A helical minibinder against a Nocardiopsaceae methyltransferase

The target was a SAM-dependent methyltransferase from the Nocardiopsaceae, a member of an enzyme class that transfers methyl groups from S-adenosylmethionine.

Target sequence: MSRFTSPPFLRQAGGKHVRAHPPPAVDLTRPSVARLHSFHLKGKDHFEADRDLAGRAERAAPGFQDLVLGERAFLQRAVRHLCADLGIRQFIQFGAGLPAPGDPHEIAHESDPRARVVYATDDPVVLTHHLALLRDRRTTTAVRASLTRPDRLLDSSETRSFLDLDEPVGLLLAGAVTHTSDADHPAEHIAALRDALAPGSHMVLSHYCRPDSAVFPKDAARAEQLEQVFAERLRSGRWRSRRAILDFFEGWRVAEPGVIEVQRWRTLPVAPPVPGCYQMPQRNRRLLIGGVAGI

The starting binder, a 79-residue minibinder, had this sequence: GEEEEEEKESLEKVLKEAKEFLKPRYPDALDFIKQLEEIAKATNSLEVLKDIRSMVKSLVMRVMKRHGAYEEAERFRRR

Folding the sequences together gives this model.
Amino acid sequence: MSRFTSPPFLRQAGGKHVRAHPPPAVDLTRPSVARLHSFHLKGKDHFEADRDLAGRAERAAPGFQDLVLGERAFLQRAVRHLCADLGIRQFIQFGAGLPAPGDPHEIAHESDPRARVVYATDDPVVLTHHLALLRDRRTTTAVRASLTRPDRLLDSSETRSFLDLDEPVGLLLAGAVTHTSDADHPAEHIAALRDALAPGSHMVLSHYCRPDSAVFPKDAARAEQLEQVFAERLRSGRWRSRRAILDFFEGWRVAEPGVIEVQRWRTLPVAPPVPGCYQMPQRNRRLLIGGVAGI
Amino acid sequence: GEEEEEEKESLEKVLKEAKEFLKPRYPDALDFIKQLEEIAKATNSLEVLKDIRSMVKSLVMRVMKRHGAYEEAERFRRR
């Protein structure tokens, strides 16, 4: 690790720090995924635009909060599995949310207190919070990067000094691909990550799902209504078909129990309450699937 | 209106205290607070002002608690 070198974005020059790049701009007129999730997780880091989106999503499909909570619980169960059962000690999360109890590093530390997590985000609110709240940790760092440029994450000095890319990595994509448009070619970026990561690496991926309208017309209609709300207000958020979601796993070996409704993925008892024990109500379970896959 | 002006004056004090606390150690957070300060100066929306206050308080209190400054965090919470 580069704990014996100065961080690349901080320079000591005279009486003022010199930054490697300008700070990210904050835009309060548009919602963000992280702030929307903070609202549903009872956090304080959201603005009117985020709360307006939350309200519109709830009217379009009552219980939209279930998807936020269910995806977080799935991620917690998957991280625990990767660390405790597969011995993975280093992780990359794209689309990181605002820091919260039960975040991936806390779950991994249940098994190995030295496990390391790189939180990647292009949201300036998220990045600022991670740098301010987690910077002095030996086991976490944050990098300005998105899934659409995975090379920028992998080639960053922060990542290379912090992780050993010759050892297995847990790649955490709980929701990041949902917010990556087809025009940004998410399958190509996932494939590039697959090819760049060491054998034994595993991907955790969850995604909002549009069920087959011939079989589940009410669920498909709810997915369509949610996608329209997100397209109009957030300009991202896809409820992709199961088949399209499975394509993201191409070249990976999908682990038991497969790519399924996250509520059914290695569920935990409700009591005693631990991270990952949340149970999604029945009505929205088909709108969120996920799985874990190795290379 | 009068309520927006009162919130701006109160928020200015919160932002000043936040910047003084962050200045020695947290240059990226300081720059973020300065961006929020510029937005607060430019807006006439009470909701925007209150949202900025809530976010700044949340971040700074968590940083204060991270460093064991629990009494400072409690004083800041009351702002």
């Amino acid at each position: 690790m580069s704990r014996f070198t100065s961080p690349p974005f901080l320079r000591q020059a005279g009486g003022k720090h010199v930054r490697a790049h300008p700070p990210p701009a904050v835009d309060l007129t548009r919602p963000s995924v992280a702030r929307l999730h903070s609202f549903h997780l009872k956090g304080k880091d959201h603005f009117e635009a985020d709360r307006d989106l939350a309200g519109r999503a709830e009217r379009a499909a009552p219980g939209f909060q279930d998807l936020v909570l269910g995806e977080r619980a799935f991620l917690q169960r998957a991280v625990r599995h990767l660390c405790a059962d597969l011995g993975i000690r280093q992780f990359i999360q794209f689309g990181a949310g605002l820091p919260a109890p039960g975040d991936p590093h806390e779950i991994a530390h249940e098994s190995d207190p030295r496990a390391r997590v790189v939180y990647a985000t292009d949201d300036p609110v998220v990045l600022t919070h991670h740098l301010a709240l987690l910077r002095d940790r030996r086991t976490t760092t944050a990098v300005r990067a998105s899934l659409t440029r995975p090379d920028r994450l992998l080639d960053s000095s922060e990542t290379r000094s912090f992780l050993d890319l010759d050892e297995p990595v847990g790649l955490l994509l709980a929701g990041a691909v949902t917010h990556t448009s087809d025009a940004d070619h998410p399958a190509e970026h996932i494939a590039a990550l697959r090819d760049a990561l060491a054998p034994g690496s595993h991907m955790v991926l969850s995604h909002y799902c549009r069920p087959d309208s011939a079989v589940f017309p009410k669920d498909a209609a709810r997915a369509e209504q949610l996608e329209q709300v997100f397209a109009e207000r957030l300009r991202s958020g896809r409820w992709r078909s199961r088949r399209a979601i499975l394509d993201f796993f191409e070249g990976w070996r999908v682990a038991e129990p497969g790519v399924i409704e996250v509520q059914r993925w290695r569920t935990l008892p409700v009591a005693p309450p631990v991270p990952g024990c949340y149970q999604m109500p029945q009505r929205n379970r088909r709108l969120l699937i996920g799985g874990v896959a190795g290379i | 209106g009068e309520e927006e002006e009162e919130e701006k004056e109160s928020l200015e004090k919160v932002l000043k205290e936040a910047k003084e606390f962050l200045k020695p150690r947290y240059p990226d957070a300081l720059d973020f607070i300065k961006q929020l300060e510029e937005i607060a100066k430019a807006t006439n929306s009470l909701e925007v002002l209150k949202d900025i206050r809530s976010m700044v308080k949340s971040l700074v209190m968590r940083v204060m608690k991270r460093h064991g400054a629990y009494e400072e965090a409690e004083r800041f919470r009351r702002r």

The site on the target combined a helical stretch bearing Val125, Thr128, His129, Ala132 and Leu133 with a loop bearing Val26 and Leu28, and a more polar segment from Lys44 to Arg51 that included Asp45, His46 and Phe47. The binder faced it mainly with its second and third helices. All structures and outcomes here were computed by a predictive model, and real binding may differ. Each candidate carried one binder mutation and was compared with the working design, the best found up to that point.

The first candidate changed arginine 66 to lysine, and computed binding stayed about level. From the binder's third helix, the arginine had hydrogen bonded to the backbone of the target's Ala132 and Leu133. Lysine kept those bonds, although it no longer lay against target Leu134. Either long, positive side chain could apparently serve this stretch of backbone, and arginine was retained.

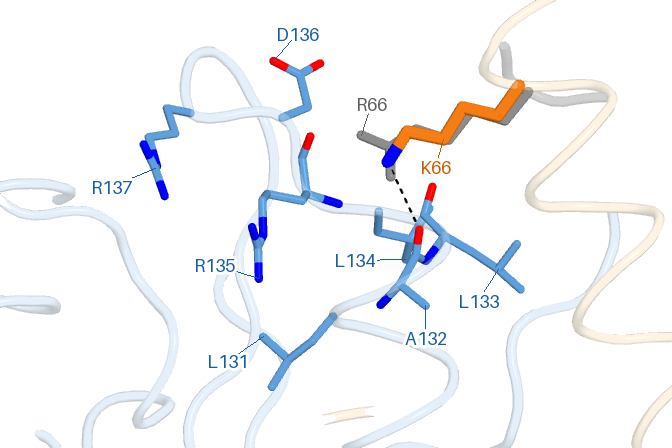
Arginine 66 to lysine near target Ala132, Leu133 and Leu134, with the old side chain gray, the new one orange and target residues blue. Dashes in these pictures mark polar contacts in a single prediction; a bond that most other predictions lack is treated as absent in the text.

Changing glutamine 35 to isoleucine, in the second helix, gave a predicted loss. The glutamine had formed hydrogen bonds with the backbone of the target's Pro24 and Val26 and rested against Ala25 and Val26. Isoleucine only grazed Pro23 and Pro24. An exposed loop backbone offers polar groups that an amide can pair with and a hydrocarbon cannot, which probably accounted for the loss.

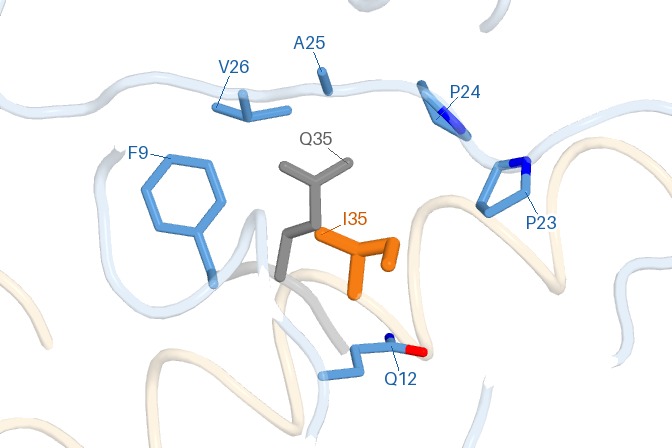
Glutamine 35 to isoleucine beside target Pro23, Pro24, Ala25 and Val26.

Alanine 29 to leucine, in the same helix, made no appreciable difference to the prediction. The alanine had scarcely reached the target's Thr128 and Ala132. Leucine settled against Ala132, but the binder's Tyr26 lost its own contact with that residue. One contact seemed simply to have replaced another, and the mutation was not kept.

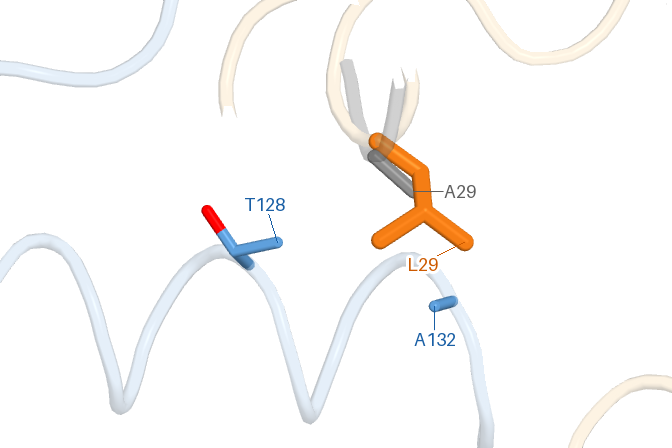
Alanine 29 to leucine near target Thr128 and Ala132.

Serine 58 to isoleucine was disfavored by the calculation. This third-helix serine had lain just within reach of the target's Lys44 and Asp45, and isoleucine made firmer contact with Lys44. The contacts alone did not explain the result, though a branched hydrocarbon may have been a poor neighbor for charged groups that prefer water.

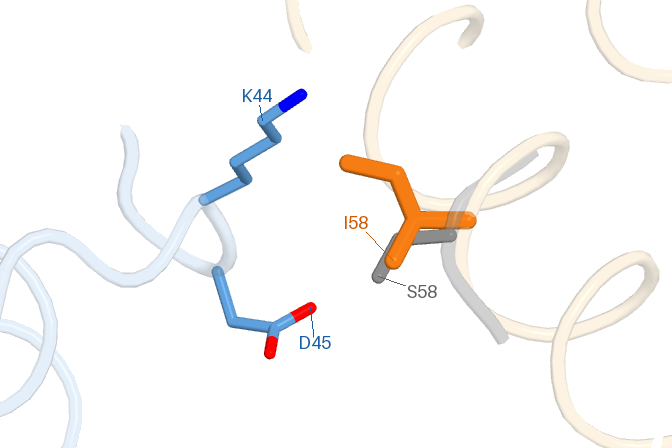
Serine 58 to isoleucine beside target Lys44 and Asp45.

With leucine 36 to lysine, computed binding was essentially unchanged. The leucine, in the second helix, had only brushed the target's Val26, and lysine brushed Val125 and His129 instead as the binder shifted position. Binder Asp28 gained a salt bridge to target Arg137, while binder Phe32 left target Val26 and Val125. Binder Gln35 lost its hydrogen bond to the Val26 backbone and found one at target Pro124. These changes appeared to cancel, and leucine stayed.

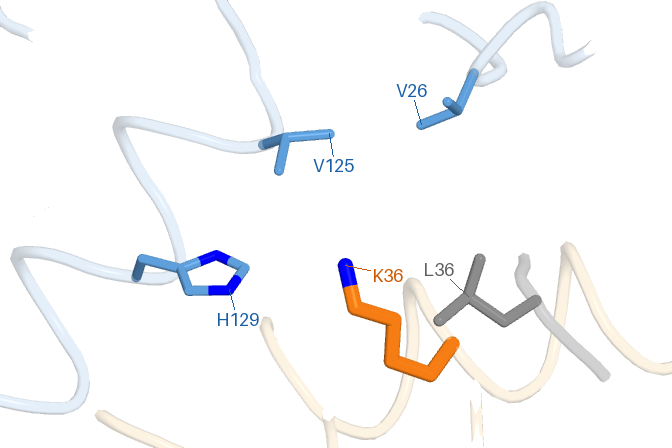
Leucine 36 to lysine with target Val26, Val125 and His129.

Methionine 55 to tyrosine produced a predicted gain. From the third helix, methionine had touched the target's Asp45, Phe47, Val125 and His129. Tyrosine gave up Val125 but kept the rest, reached His46 and formed a hydrogen bond with His129. A broad ring tipped with a hydroxyl plausibly suited a patch that was both aromatic and polar. The binder's Val63 also came against target Leu133, and its Glu47 no longer lay close to the like-charged target Glu48. This candidate became the working design.

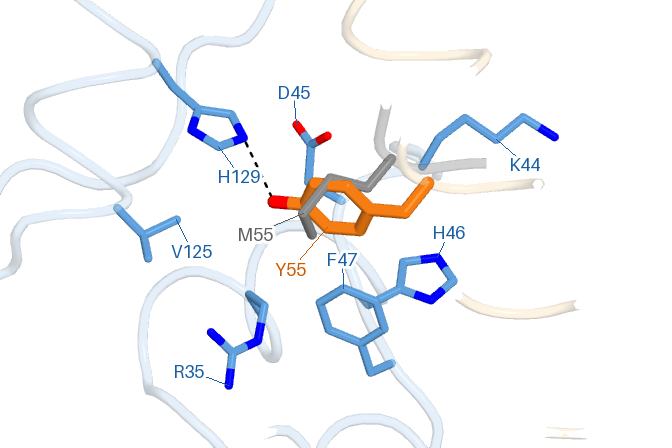
Methionine 55 to tyrosine among target Asp45, His46, Phe47, Val125 and His129.

The candidate carrying isoleucine 52 to methionine was a much poorer predicted binder. Isoleucine had rested on the target's Leu28 from the third helix, whereas methionine made only glancing contact with Leu28 and Phe47. The binder moved, its Gln35 and Tyr55 lost their packing on target Val26 and His46 respectively, and its Glu47 again approached target Glu48. The compact, branched isoleucine may have seated the helix in a way that a flexible chain could not, even an equally nonpolar one.

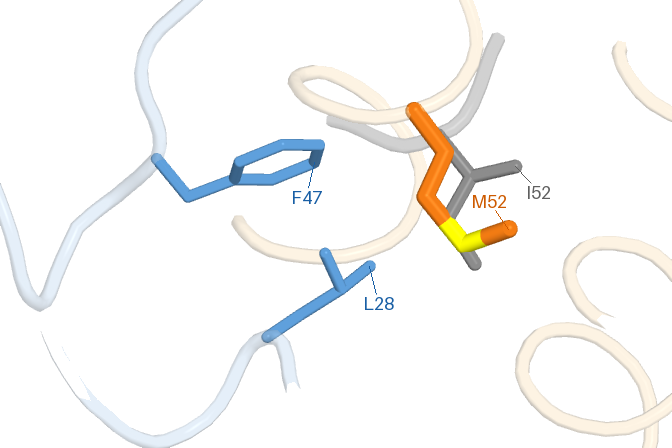
Isoleucine 52 to methionine near target Leu28 and Phe47.

Arginine 66 to lysine was tried again, now with Tyr55 in the binder, and was neither favored nor disfavored. Here arginine had bonded to the backbone of the target's Leu133 and Leu134, and lysine bonded to that of Ala132 and Leu134. Lysine escaped the nearby positive charge of target Arg135 only to approach Arg137. The two side chains again seemed interchangeable, and arginine remained.

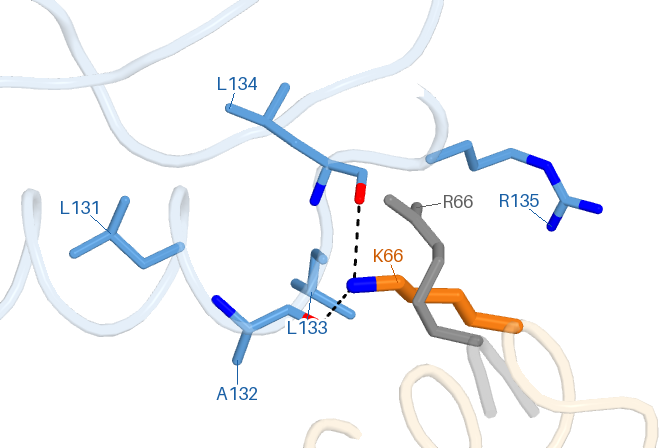
Arginine 66 to lysine along target Ala132, Leu133, Leu134 and Arg135.

Glutamate 47 to glutamine left the prediction much where it was. In the working design this third-helix glutamate had no persistent contact with the target, and glutamine only skimmed the target's Glu48 and Arg51. Removing a charge at the margin of the interface presumably relieved little repulsion, and the mutation was set aside.

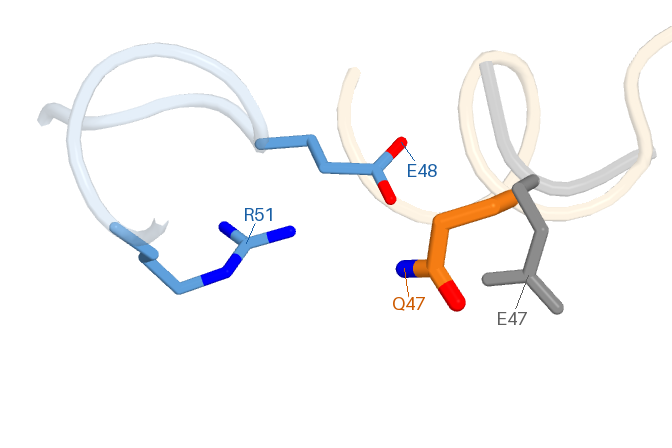
Glutamate 47 to glutamine near target Glu48 and Arg51.

When valine 63 was changed to lysine, computed binding went down sharply. The valine had sat against the target's Leu133 from the third helix, while lysine hardly met Ala132. The binder also lost the contact of Tyr26 with target Ala132, that of Tyr55 with target His46, and the hydrogen bond from Arg66 to the target's Leu133 backbone. A long, charged side chain was probably ill matched to this nonpolar surface and unsettled its neighbors.

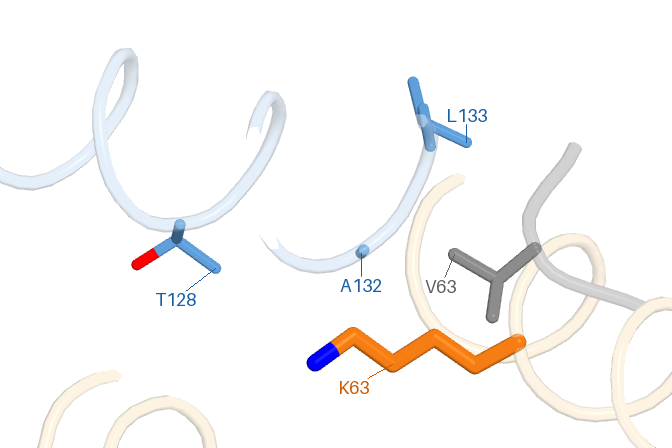
Valine 63 to lysine beside target Ala132 and Leu133.

Leucine 59 to phenylalanine was favored by the calculation. One helical turn from the binder's Tyr55, leucine had been resting only on the target's His129. Phenylalanine kept that contact and extended over Ala132 and Leu133. The larger, flat side chain likely covered more of the target helix's nonpolar face, and it did so without costing contacts elsewhere. It joined Tyr55 in the working design.

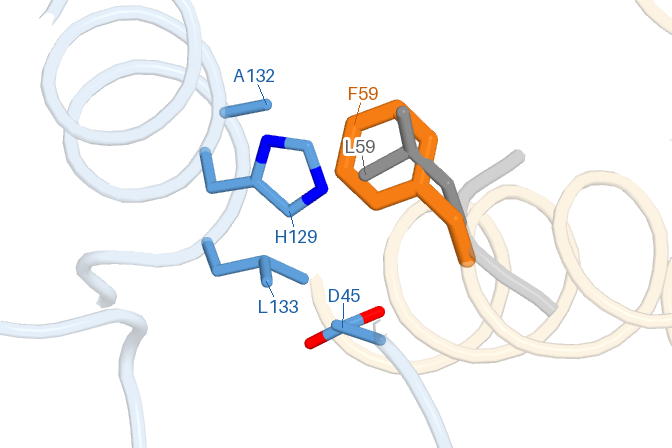
Leucine 59 to phenylalanine against target His129, Ala132 and Leu133.

Tyrosine 55 to histidine brought a large predicted loss. Histidine still hydrogen bonded to the target's His129, added a hydrogen bond to Asp45 and stayed against Phe47, but it no longer touched His46. The extra polar bond evidently did not compensate, which suggested that the size and reach of the tyrosine ring mattered more.

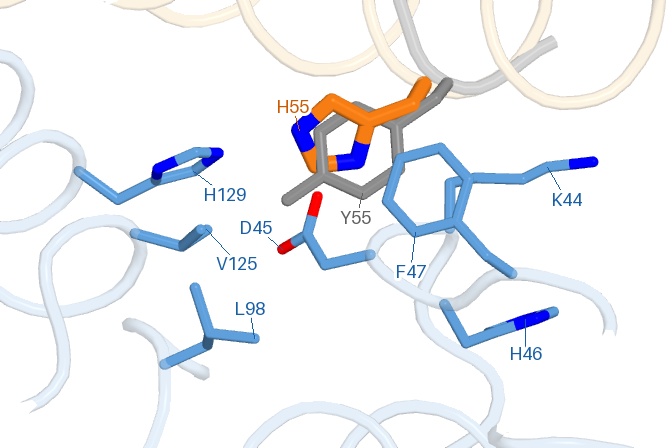
Tyrosine 55 to histidine among target Asp45, His46, Phe47 and His129.

Phenylalanine 32 to leucine made a poorer predicted binder. From the second helix, the phenylalanine had bridged the target's loop residue Val26 and its helix residues Val125 and His129. Leucine held only Val26, and binder Tyr55 slipped off target His46. A new salt bridge between binder Glu47 and target Arg51 did not make up the difference. Leucine was probably too small to span the gap between loop and helix.

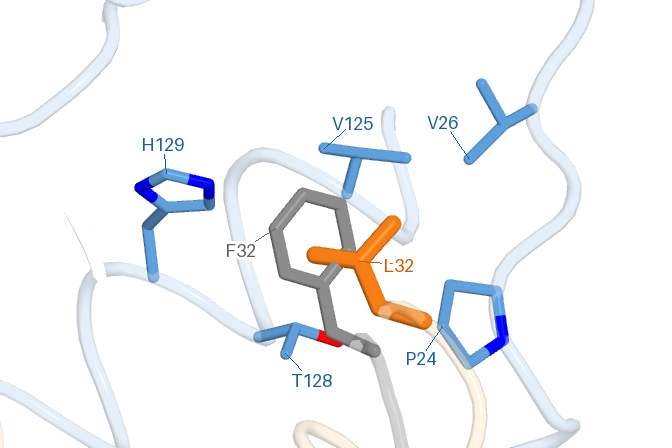
Phenylalanine 32 to leucine with target Val26, Val125 and His129.

Computed binding went down steeply with tyrosine 55 to leucine. Leucine touched only the target's Phe47, giving up Asp45, His46 and His129, hydrogen bond included. The binder shifted, and its Phe59 moved off target Leu133 and onto Thr128. Nonpolar character alone was apparently not enough to fill this position.

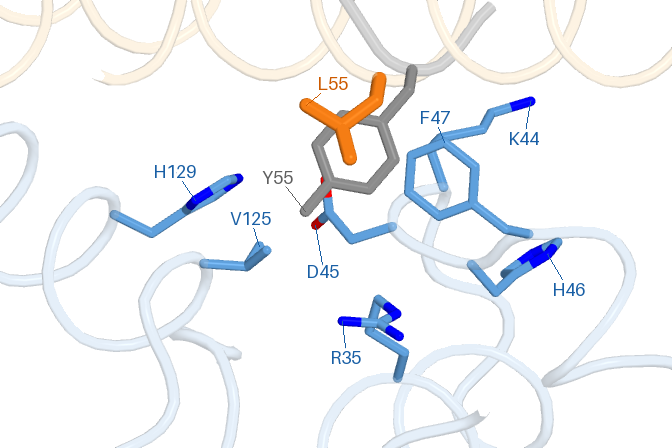
Tyrosine 55 to leucine among target Asp45, His46, Phe47 and His129.

The calculation strongly disfavored tyrosine 55 to glutamate. Glutamate preserved a hydrogen bond to the target's His129 and contact with Phe47, but it missed His46 and put a negative charge beside Asp45. Binder Phe59 also lost target Leu133. Repulsion may have contributed, but the feature shared by methionine, histidine, leucine and glutamate here was the lack of a large ring reaching His46.

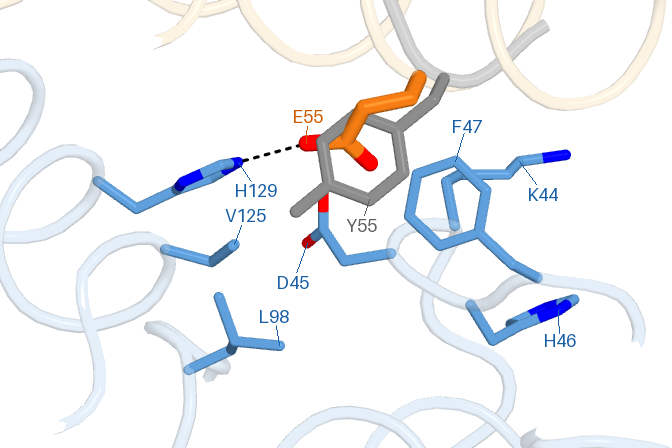
Tyrosine 55 to glutamate among target Asp45, His46, Phe47 and His129.

The best design overall therefore carried methionine 55 to tyrosine and leucine 59 to phenylalanine, and was a far better predicted binder than the starting design. Its interface was modelled with confidence.

Final sequence: GEEEEEEKESLEKVLKEAKEFLKPRYPDALDFIKQLEEIAKATNSLEVLKDIRSYVKSFVMRVMKRHGAYEEAERFRRR

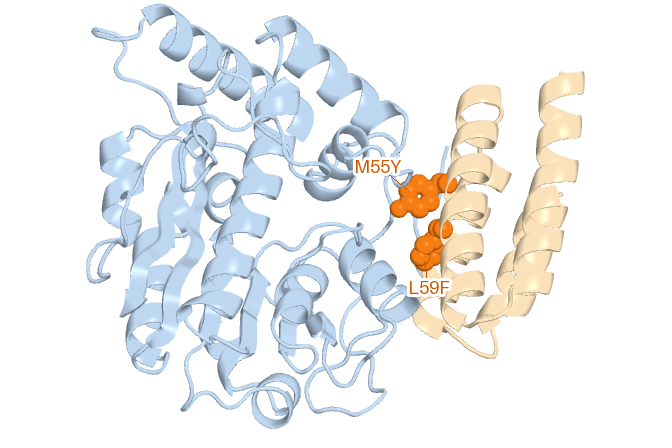
The whole final complex, with the target pale blue, the binder pale orange and the side chains that differ from the start as orange spheres.

For this target, the predictions favored large aromatic side chains gathered around its His129. Binder position 55 was best served by tyrosine, which spanned the target's Asp45, His46 and Phe47 while hydrogen bonding to His129. Phenylalanine was preferred at position 59, over target Ala132 and Leu133, and at position 32, between target Val26 and Val125. Around these, the model favored branched nonpolar residues, isoleucine at 52 against target Leu28 and valine at 63 against target Leu133, with glutamine at 35 to pair with the loop backbone. Binder Asp51 made a salt bridge with target Arg51 in both the starting and final models, but was never varied. Position 66 accepted arginine or lysine, and the mutations tried at 29, 36 and 47 mattered little. The predictions argued against smaller side chains at 32 and 55, even ones able to hydrogen bond at 55, and against flexible methionine at 52, a positive charge at 63, and isoleucine in place of the polar residues at 35 and 58.